# An antibody Fv against a RelE/ParE family toxin

The site on this toxin posed a mixed chemical problem: hydrophobic side chains lay close to acidic and basic ones, so a binder had to cover the former without burying the latter unpaired. The target was a type II toxin-antitoxin system RelE/ParE family toxin from the Patescibacteria group, possibly a single domain of it. All structures and binding outcomes here were predicted by computation, and none came from an assay.

Target: MNDPEKLFRKISGKERILLVSLVDDILTKKKGLNIKKLENSDFYRCRKGRFRIIFHHEKNNIIIDSIKLRRENTYKDLKWTSLNWKNI

Starting Fv: VH: EVQLVQSGAEVKKPGSSVKVSCKASGYTSILYALSWVRQAPGQGLEWMGVIVPPFEVENYAQKFQGRVTITADESTSTAYMELSSLRSEDTAVYYCARRGLSGPERAEYWGQGTLVTVSS VL: NFMLTQPHSVSESPGKTVTISCTRSSGSIGGRRVQWYQQRPGSAPTTVIYEANKRASGVPDRFSGSIDSSSNSASLTISGLKTEDEADYYCQSRDLAKLLLVFGGGTKLTVL

Folding the sequences together gives this model.
Amino acid sequence: MNDPEKLFRKISGKERILLVSLVDDILTKKKGLNIKKLENSDFYRCRKGRFRIIFHHEKNNIIIDSIKLRRENTYKDLKWTSLNWKNI
Amino acid sequence: EVQLVQSGAEVKKPGSSVKVSCKASGYTSILYALSWVRQAPGQGLEWMGVIVPPFEVENYAQKFQGRVTITADESTSTAYMELSSLRSEDTAVYYCARRGLSGPERAEYWGQGTLVTVSS
Amino acid sequence: NFMLTQPHSVSESPGKTVTISCTRSSGSIGGRRVQWYQQRPGSAPTTVIYEANKRASGVPDRFSGSIDSSSNSASLTISGLKTEDEADYYCQSRDLAKLLLVFGGGTKLTVL
């Protein structure tokens, strides 16, 4: 398992709660989410604020693959992209 | 199969603290949100708080703010609830309920309950 | 914050259908953030419905859940009622922007 602590040391407790809400919205298929299928892949990206959540489908289940944080200046994600939620 | 096993019953004096554990096994997805819920004799279910370890966040019902602490040790798949400054009104069965992140494990599984009796 | 209101008790005969309501006091109940729990006397609760309308593993298909946006309520429906369904039933919903969970007061189902 990658080290999710690196990401969360850089974001506030309020932002982490918003992230919990966003993950739940994705998992429950809430309408109106900003979702895009990534080209040449089975992955989808949901955007909200500075969060980008990568996920895919297995059967009728949604699997969260990674969570990215868009940094100020916009060209470098936090390394927490490697939270491997599908390899438990 | 998914299983949540809680620590055994406790008898406590007023003013002391209790710490109840909840160990998860059998999950195939990431262990996710875990709530502590209590039930006083003859009463309904009362939510105490939640922890979401992957995001390192927790929150508590206002009634328990300042007296309850929920923690998790994901290396042992175990969560804890500590309630301090116990009163007789805290006599209840304490339950943990936990979700996994994916699939059918998004439905909560419940622990067997832990009776905490507070008496002088 | 919000409250979830359930009838205190309901009763119905074996083989019939019963519906238990769960009404949210403020904010929309919409979405799939409603759970239903069954608690038999002396036992821990178990999940019967999660995400508004999904049955938990091992729950018979005669249990179903629904949302009615116009009345701002969720419902648990049990068809083909059996005596073993006699239990307390609780609804639960979440306000995840506040990381807050709310339980309904519970409904005692009697099967006569």

Numbering is sequential along each chain. Antibody residues are marked heavy or light, and unmarked residues belong to the target. Each design was made from the parent sequence, meaning the best one up to that point.

## The heavy chain and the hydrophobic patch

The first design was heavy Y32D/F55Y. Heavy Tyr32, in CDR-H1, had only grazed Val20 and Val23. Heavy Phe55, in CDR-H2, had lain against Phe8, Leu19, Val20, Val23, Ile67 and Trp85, with a backbone hydrogen bond to Arg16. The pair came out behind in the prediction. The aspartate found no steady partner and the tyrosine kept only Phe8, Leu19 and Val20, perhaps because its hydroxyl suited the nonpolar patch poorly.

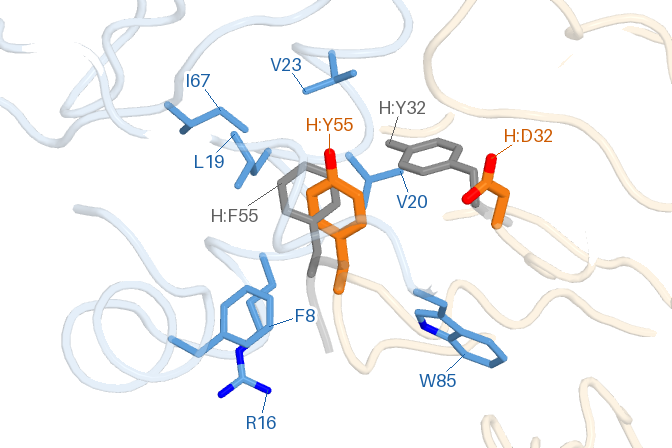
Heavy Y32D/F55Y, with old side chains gray, new ones orange, and target residues including Phe8, Val20 and Trp85 blue. These views use one predicted model apiece and draw its polar contacts as dashes; the text goes by what most predictions agree on, which may be fewer bonds.

Heavy F55T put a small side chain on that same patch, and the prediction stayed level. The pose shifted, leaving threonine with Phe8 and Arg16 while heavy Pro54 reached Phe8 and heavy Ile30 reached Pro4. That rearrangement may have offset the missing ring. The parent sequence was kept.

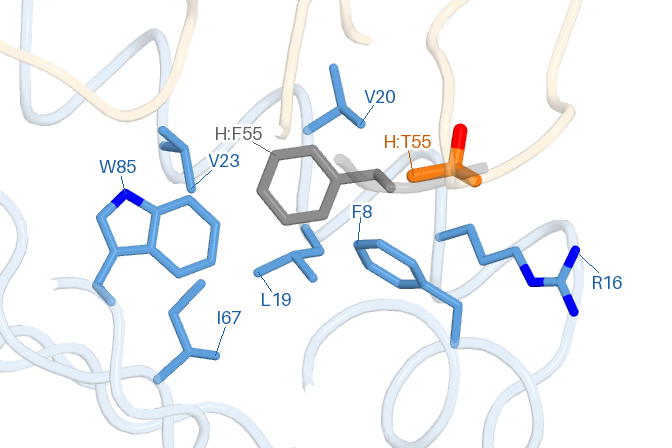
Heavy F55T with target Phe8, Arg16 and Val20.

Heavy V57F/R106V enlarged a valine resting on Arg16 and Ile17 and shortened a CDR-H3 arginine resting on Leu27. The design fell far behind in the prediction. It could not be placed reliably, so no contacts explained the loss.

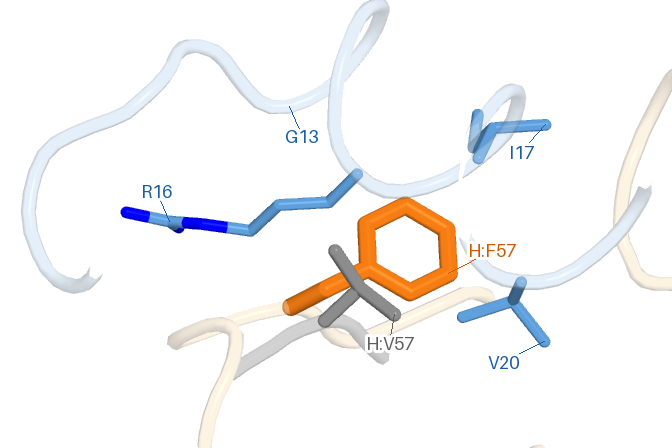
Heavy V57F with target Gly13, Arg16 and Ile17.

Heavy I30V/V57Y changed the same valine and trimmed an isoleucine that touched Trp85 and Ile88. This too came out far behind, with no trustworthy pose. Crowding of the helix by a ring at heavy position 57 could explain both results, though neither design isolated it.

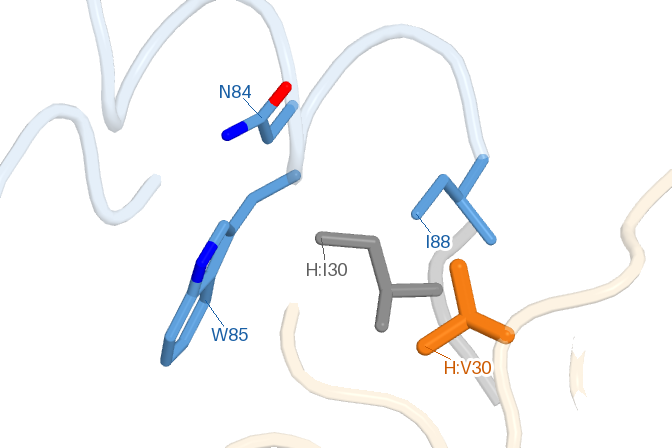
Heavy I30V with target Asn84, Trp85 and Ile88.

Heavy P54D/F55Y replaced the proline lying on Trp85 along with the phenylalanine in the patch. The prediction put it far behind and left its placement uncertain. A charge and a hydroxyl together may have been costly to bury there.

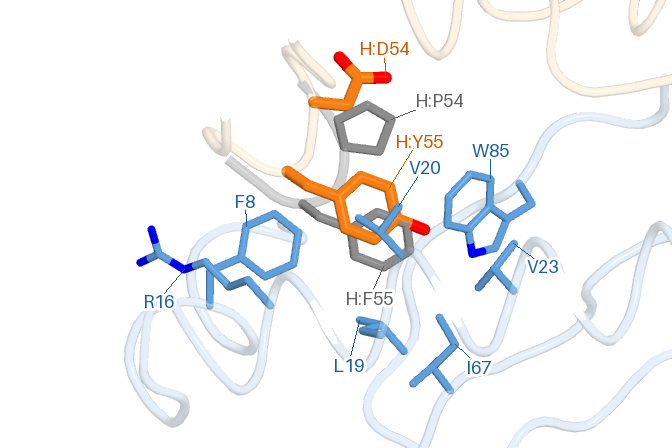
Heavy P54D/F55Y with target Phe8, Val23 and Trp85.

## The patch and its charged borders

In light R32T/L96V, the CDR-L1 arginine had contacted Thr28, and the CDR-L3 leucine Ser21 and Asp24. The design finished even with the parent sequence and was not kept. Threonine added a hydrogen bond to Thr28 and valine held both of leucine's contacts, suggesting that smaller side chains sufficed.

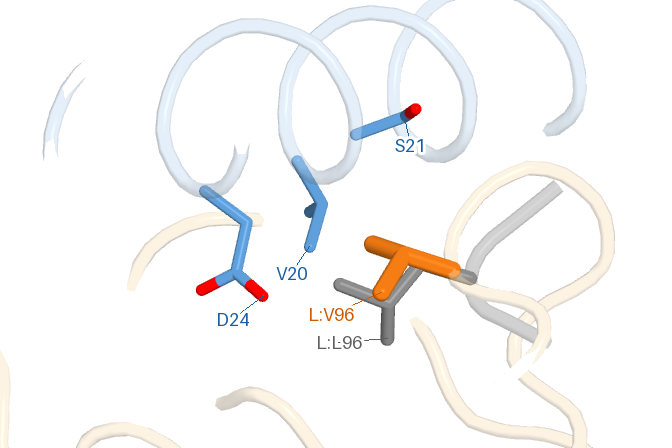
Light L96V with target Val20, Ser21 and Asp24.

Heavy E56R reversed the charge of a CDR-H2 glutamate that sat close to Glu5. It came out ahead in the prediction and became the parent sequence. The arginine formed a salt bridge with Glu5, lay against Phe8 and Arg16, and made a backbone hydrogen bond to Arg16. Turning repulsion into attraction was the likely benefit.

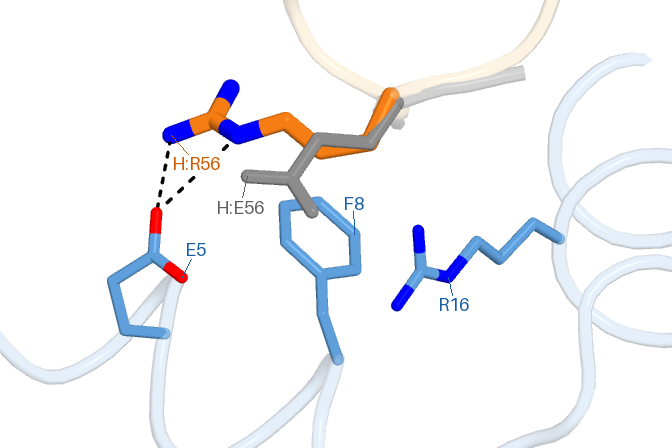
Heavy E56R with target Glu5, Phe8 and Arg16.

Light L96F enlarged the leucine over Ser21 and Asp24. The prediction hardly moved, so leucine stayed. Phenylalanine added contact with Asp25 and a backbone hydrogen bond to Ser21, but a ring probably had little to gain on so polar a surface.

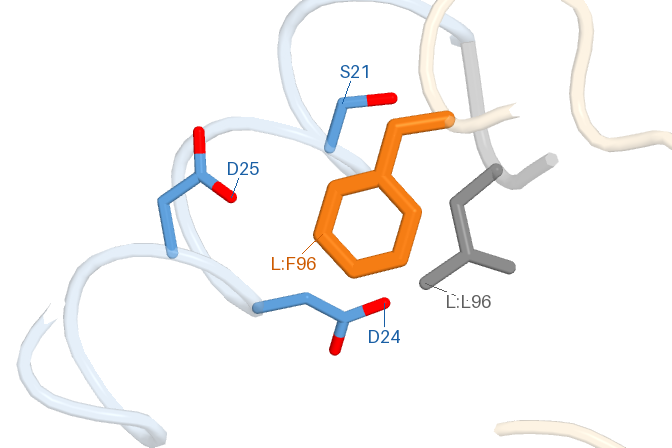
Light L96F with target Ser21, Asp24 and Asp25.

Heavy F55R replaced the ring that now touched Leu19, Val20, Val23, Ile67 and Trp85. It landed far behind in the prediction. No dependable pose emerged, plausibly because the patch offered a buried charge no partner.

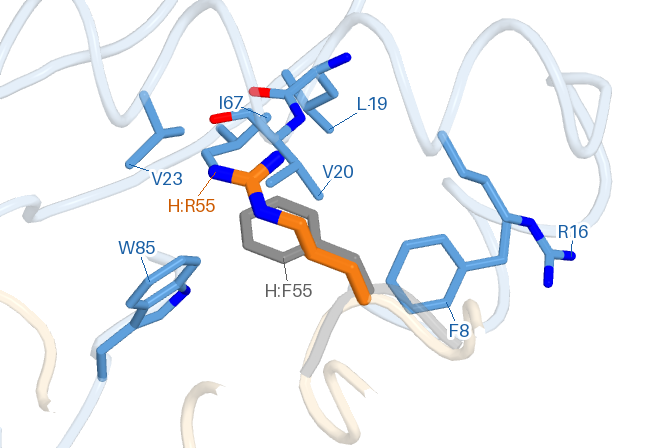
Heavy F55R overlaid on the parent's pose, with target Leu19, Val23 and Ile67.

Heavy F55Y/R106M altered that ring and an arginine that by now paired with Asp24 as well as touching Leu27. This design came out behind. Tyrosine held only Leu19 and Val20, and methionine kept Leu27 without the salt bridge, so either loss could have mattered.

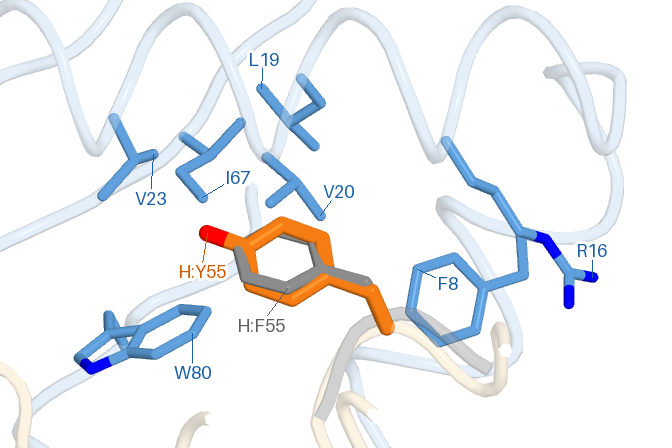
Heavy F55Y with target Leu19, Val20, Val23 and Ile67.

Light R32L/R33G exchanged two arginines, the first against Thr28 and the second salt-bridged to Asp25. The prediction placed it far behind, without a reliable pose. Losing positive charge beside the acidic helix was one plausible cause, and a glycine loosening the loop was another.

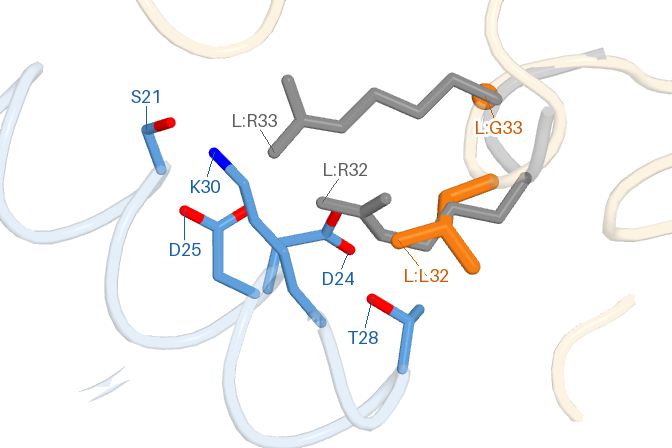
Light R32L/R33G overlaid on the parent's pose, with target Asp24, Asp25 and Thr28.

Heavy F55W/L101H enlarged the ring in the patch and replaced a CDR-H3 leucine touching Trp85. It also trailed far behind and could not be placed with confidence. Tryptophan's bulk or histidine's polarity may have been responsible.

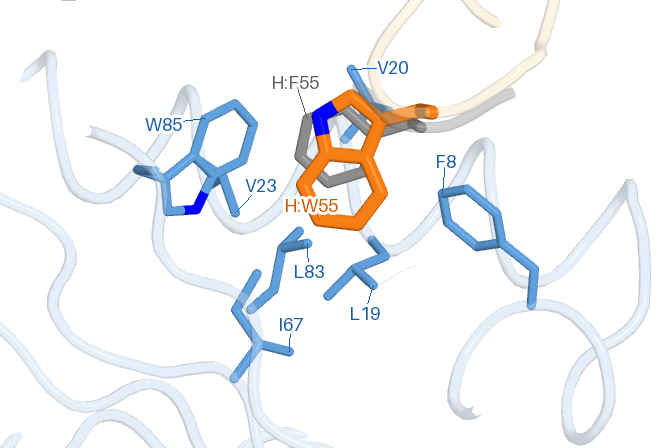
Heavy F55W with target Phe8, Leu19, Ile67 and Trp85.

## CDR-L3 and the polar side of the helix

Heavy R106S/light L96S put serines in place of the arginine on Asp24 and Leu27 and the leucine on Ser21 and Asp24. The result was roughly a tie, and the parent sequence stood. The heavy serine had no steady contact, while the light one hydrogen-bonded to Asp24. A shift in pose brought heavy Leu31 onto Trp85 and heavy Tyr32 onto Trp80, perhaps compensating.

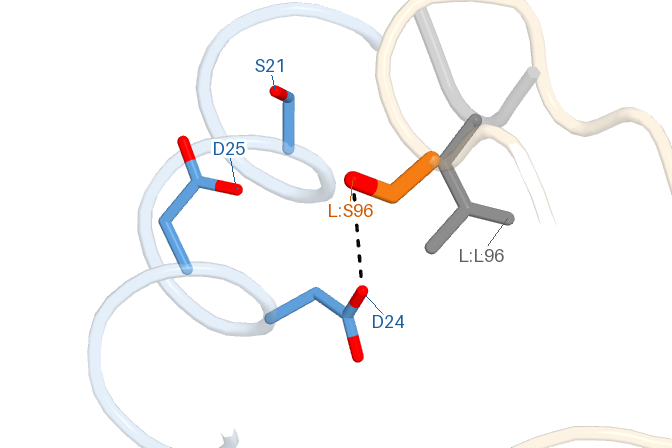
Light L96S with target Ser21, Asp24 and Asp25.

Heavy I30K/light A97D changed an isoleucine that no longer had a steady contact and an alanine that brushed Ile17 and Ser21. The pair moved ahead in the prediction, and both mutations were carried forward. The aspartate hydrogen-bonded to Ser21, whereas the lysine only skimmed Trp85 and Ile88. The new bond may have helped, but the two effects were not separated.

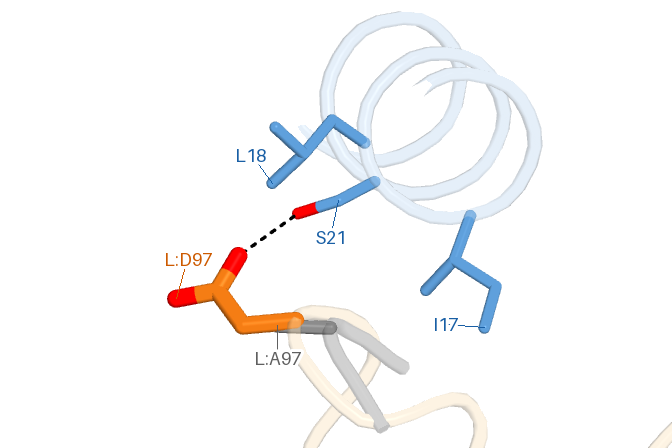
Light A97D with target Ile17, Leu18 and Ser21.

Heavy P54A/light L96N replaced the proline on Trp85 and the leucine on Ser21 and Asp24. This design came out ahead and became the parent sequence. Both new residues kept the same partners, so the contacts did not explain the gain. An amide may have suited the polar surface, or alanine may have relaxed CDR-H2.

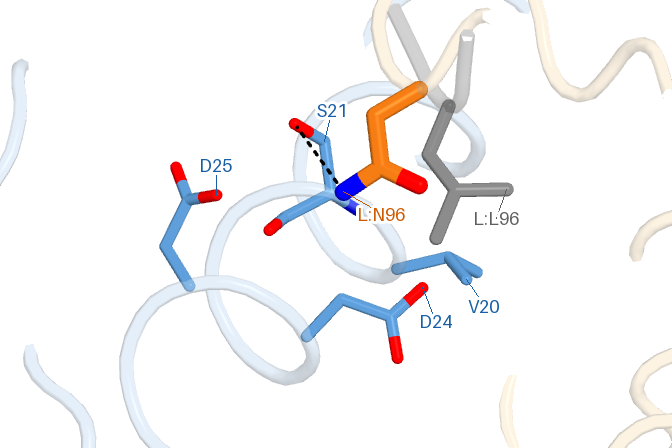
Light L96N with target Ser21, Asp24 and Asp25.

## CDR-H3 and the strand

Heavy P104Q changed a proline in glancing contact with Asn61. It fell behind in the prediction. Glutamine made no more of that contact, so the cost may have lain in losing proline's restraint on the loop.

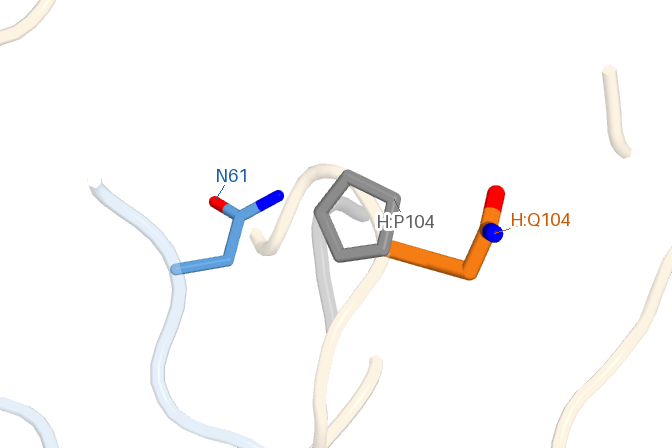
Heavy P104Q with target Asn61.

Heavy S102N lengthened a serine that sat against Ile64 and hydrogen-bonded to its backbone. The prediction put it behind. Asparagine kept the bond and also reached Ile63 and Trp85, but heavy Gly103 lost its backbone bond with Ile62, heavy Leu31 left Ile64, and heavy Leu101 left Leu27. The larger side chain probably disturbed the loop's seating.

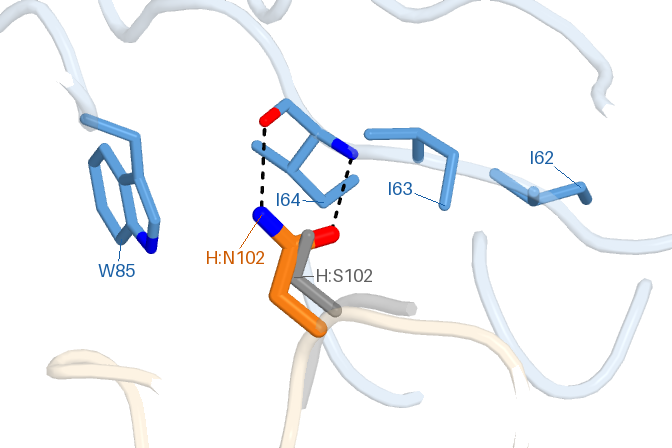
Heavy S102N with target Ile62, Ile63, Ile64 and Trp85.

Heavy L101A/light R32N shortened the leucine then on Leu27 and the arginine on Thr28. It came out behind. The asparagine bonded to the backbone of Thr28, but the alanine scarcely reached Leu27 and Ile62, and heavy Ser102 lost its hold on Ile64. The leucine may have braced the loop, although it was never changed alone.

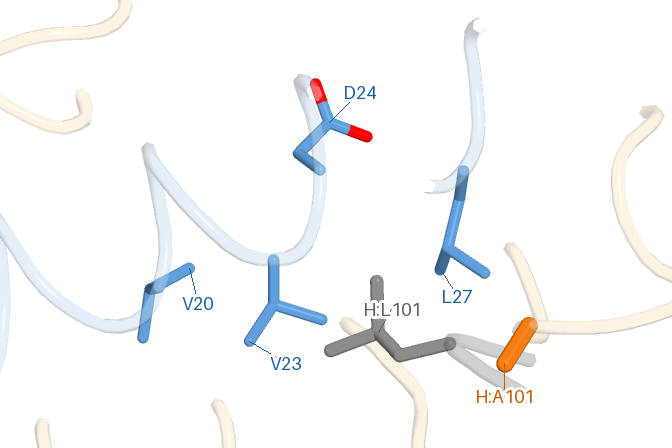
Heavy L101A with target Val23, Asp24 and Leu27.

## The interface as a whole

The best design carried heavy I30K/P54A/E56R and light L96N/A97D. It came out far ahead of the starting Fv in the prediction, with a confidently modelled interface.

Final Fv: VH: EVQLVQSGAEVKKPGSSVKVSCKASGYTSKLYALSWVRQAPGQGLEWMGVIVPAFRVENYAQKFQGRVTITADESTSTAYMELSSLRSEDTAVYYCARRGLSGPERAEYWGQGTLVTVSS VL: NFMLTQPHSVSESPGKTVTISCTRSSGSIGGRRVQWYQQRPGSAPTTVIYEANKRASGVPDRFSGSIDSSSNSASLTISGLKTEDEADYYCQSRDNDKLLLVFGGGTKLTVL

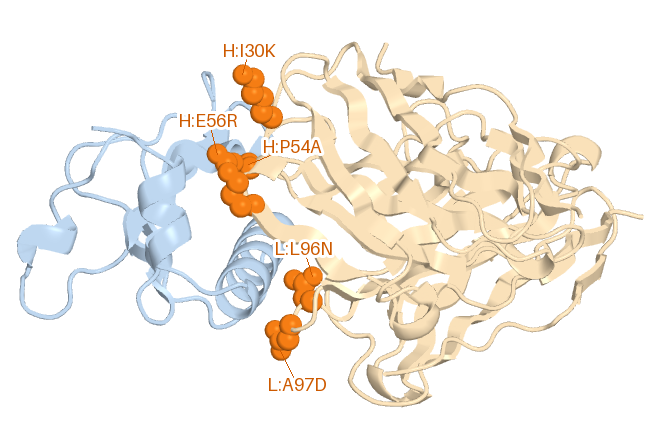
The final complex, with the target pale blue, the binder pale orange, and side chains that differ from the start as orange spheres.

The predictions favored a nonpolar center bordered by matched charges. Heavy Phe55 covered the hydrophobic patch. Threonine was tolerated there with a shifted pose, but arginine fell far behind, and every paired design with tyrosine or tryptophan lost ground. At the border, heavy Arg56 paired with Glu5 and was the only gain traced to a single mutation. Heavy Arg99 and light Arg94 met Asp24, and light Arg33 met Asp25.

Light position 96 accepted varied side chains, and the best design presented polar light Asn96 and light Asp97 to Ser21. Along the strand, the predictions favored leaving CDR-H3 intact, with heavy Leu101 on Leu27, the small heavy Ser102 and heavy Gly103 bonded to the target backbone, and proline at heavy position 104. On the weaker evidence of paired mutations, they also argued against rings at heavy position 57 and against removing both light Arg32 and light Arg33.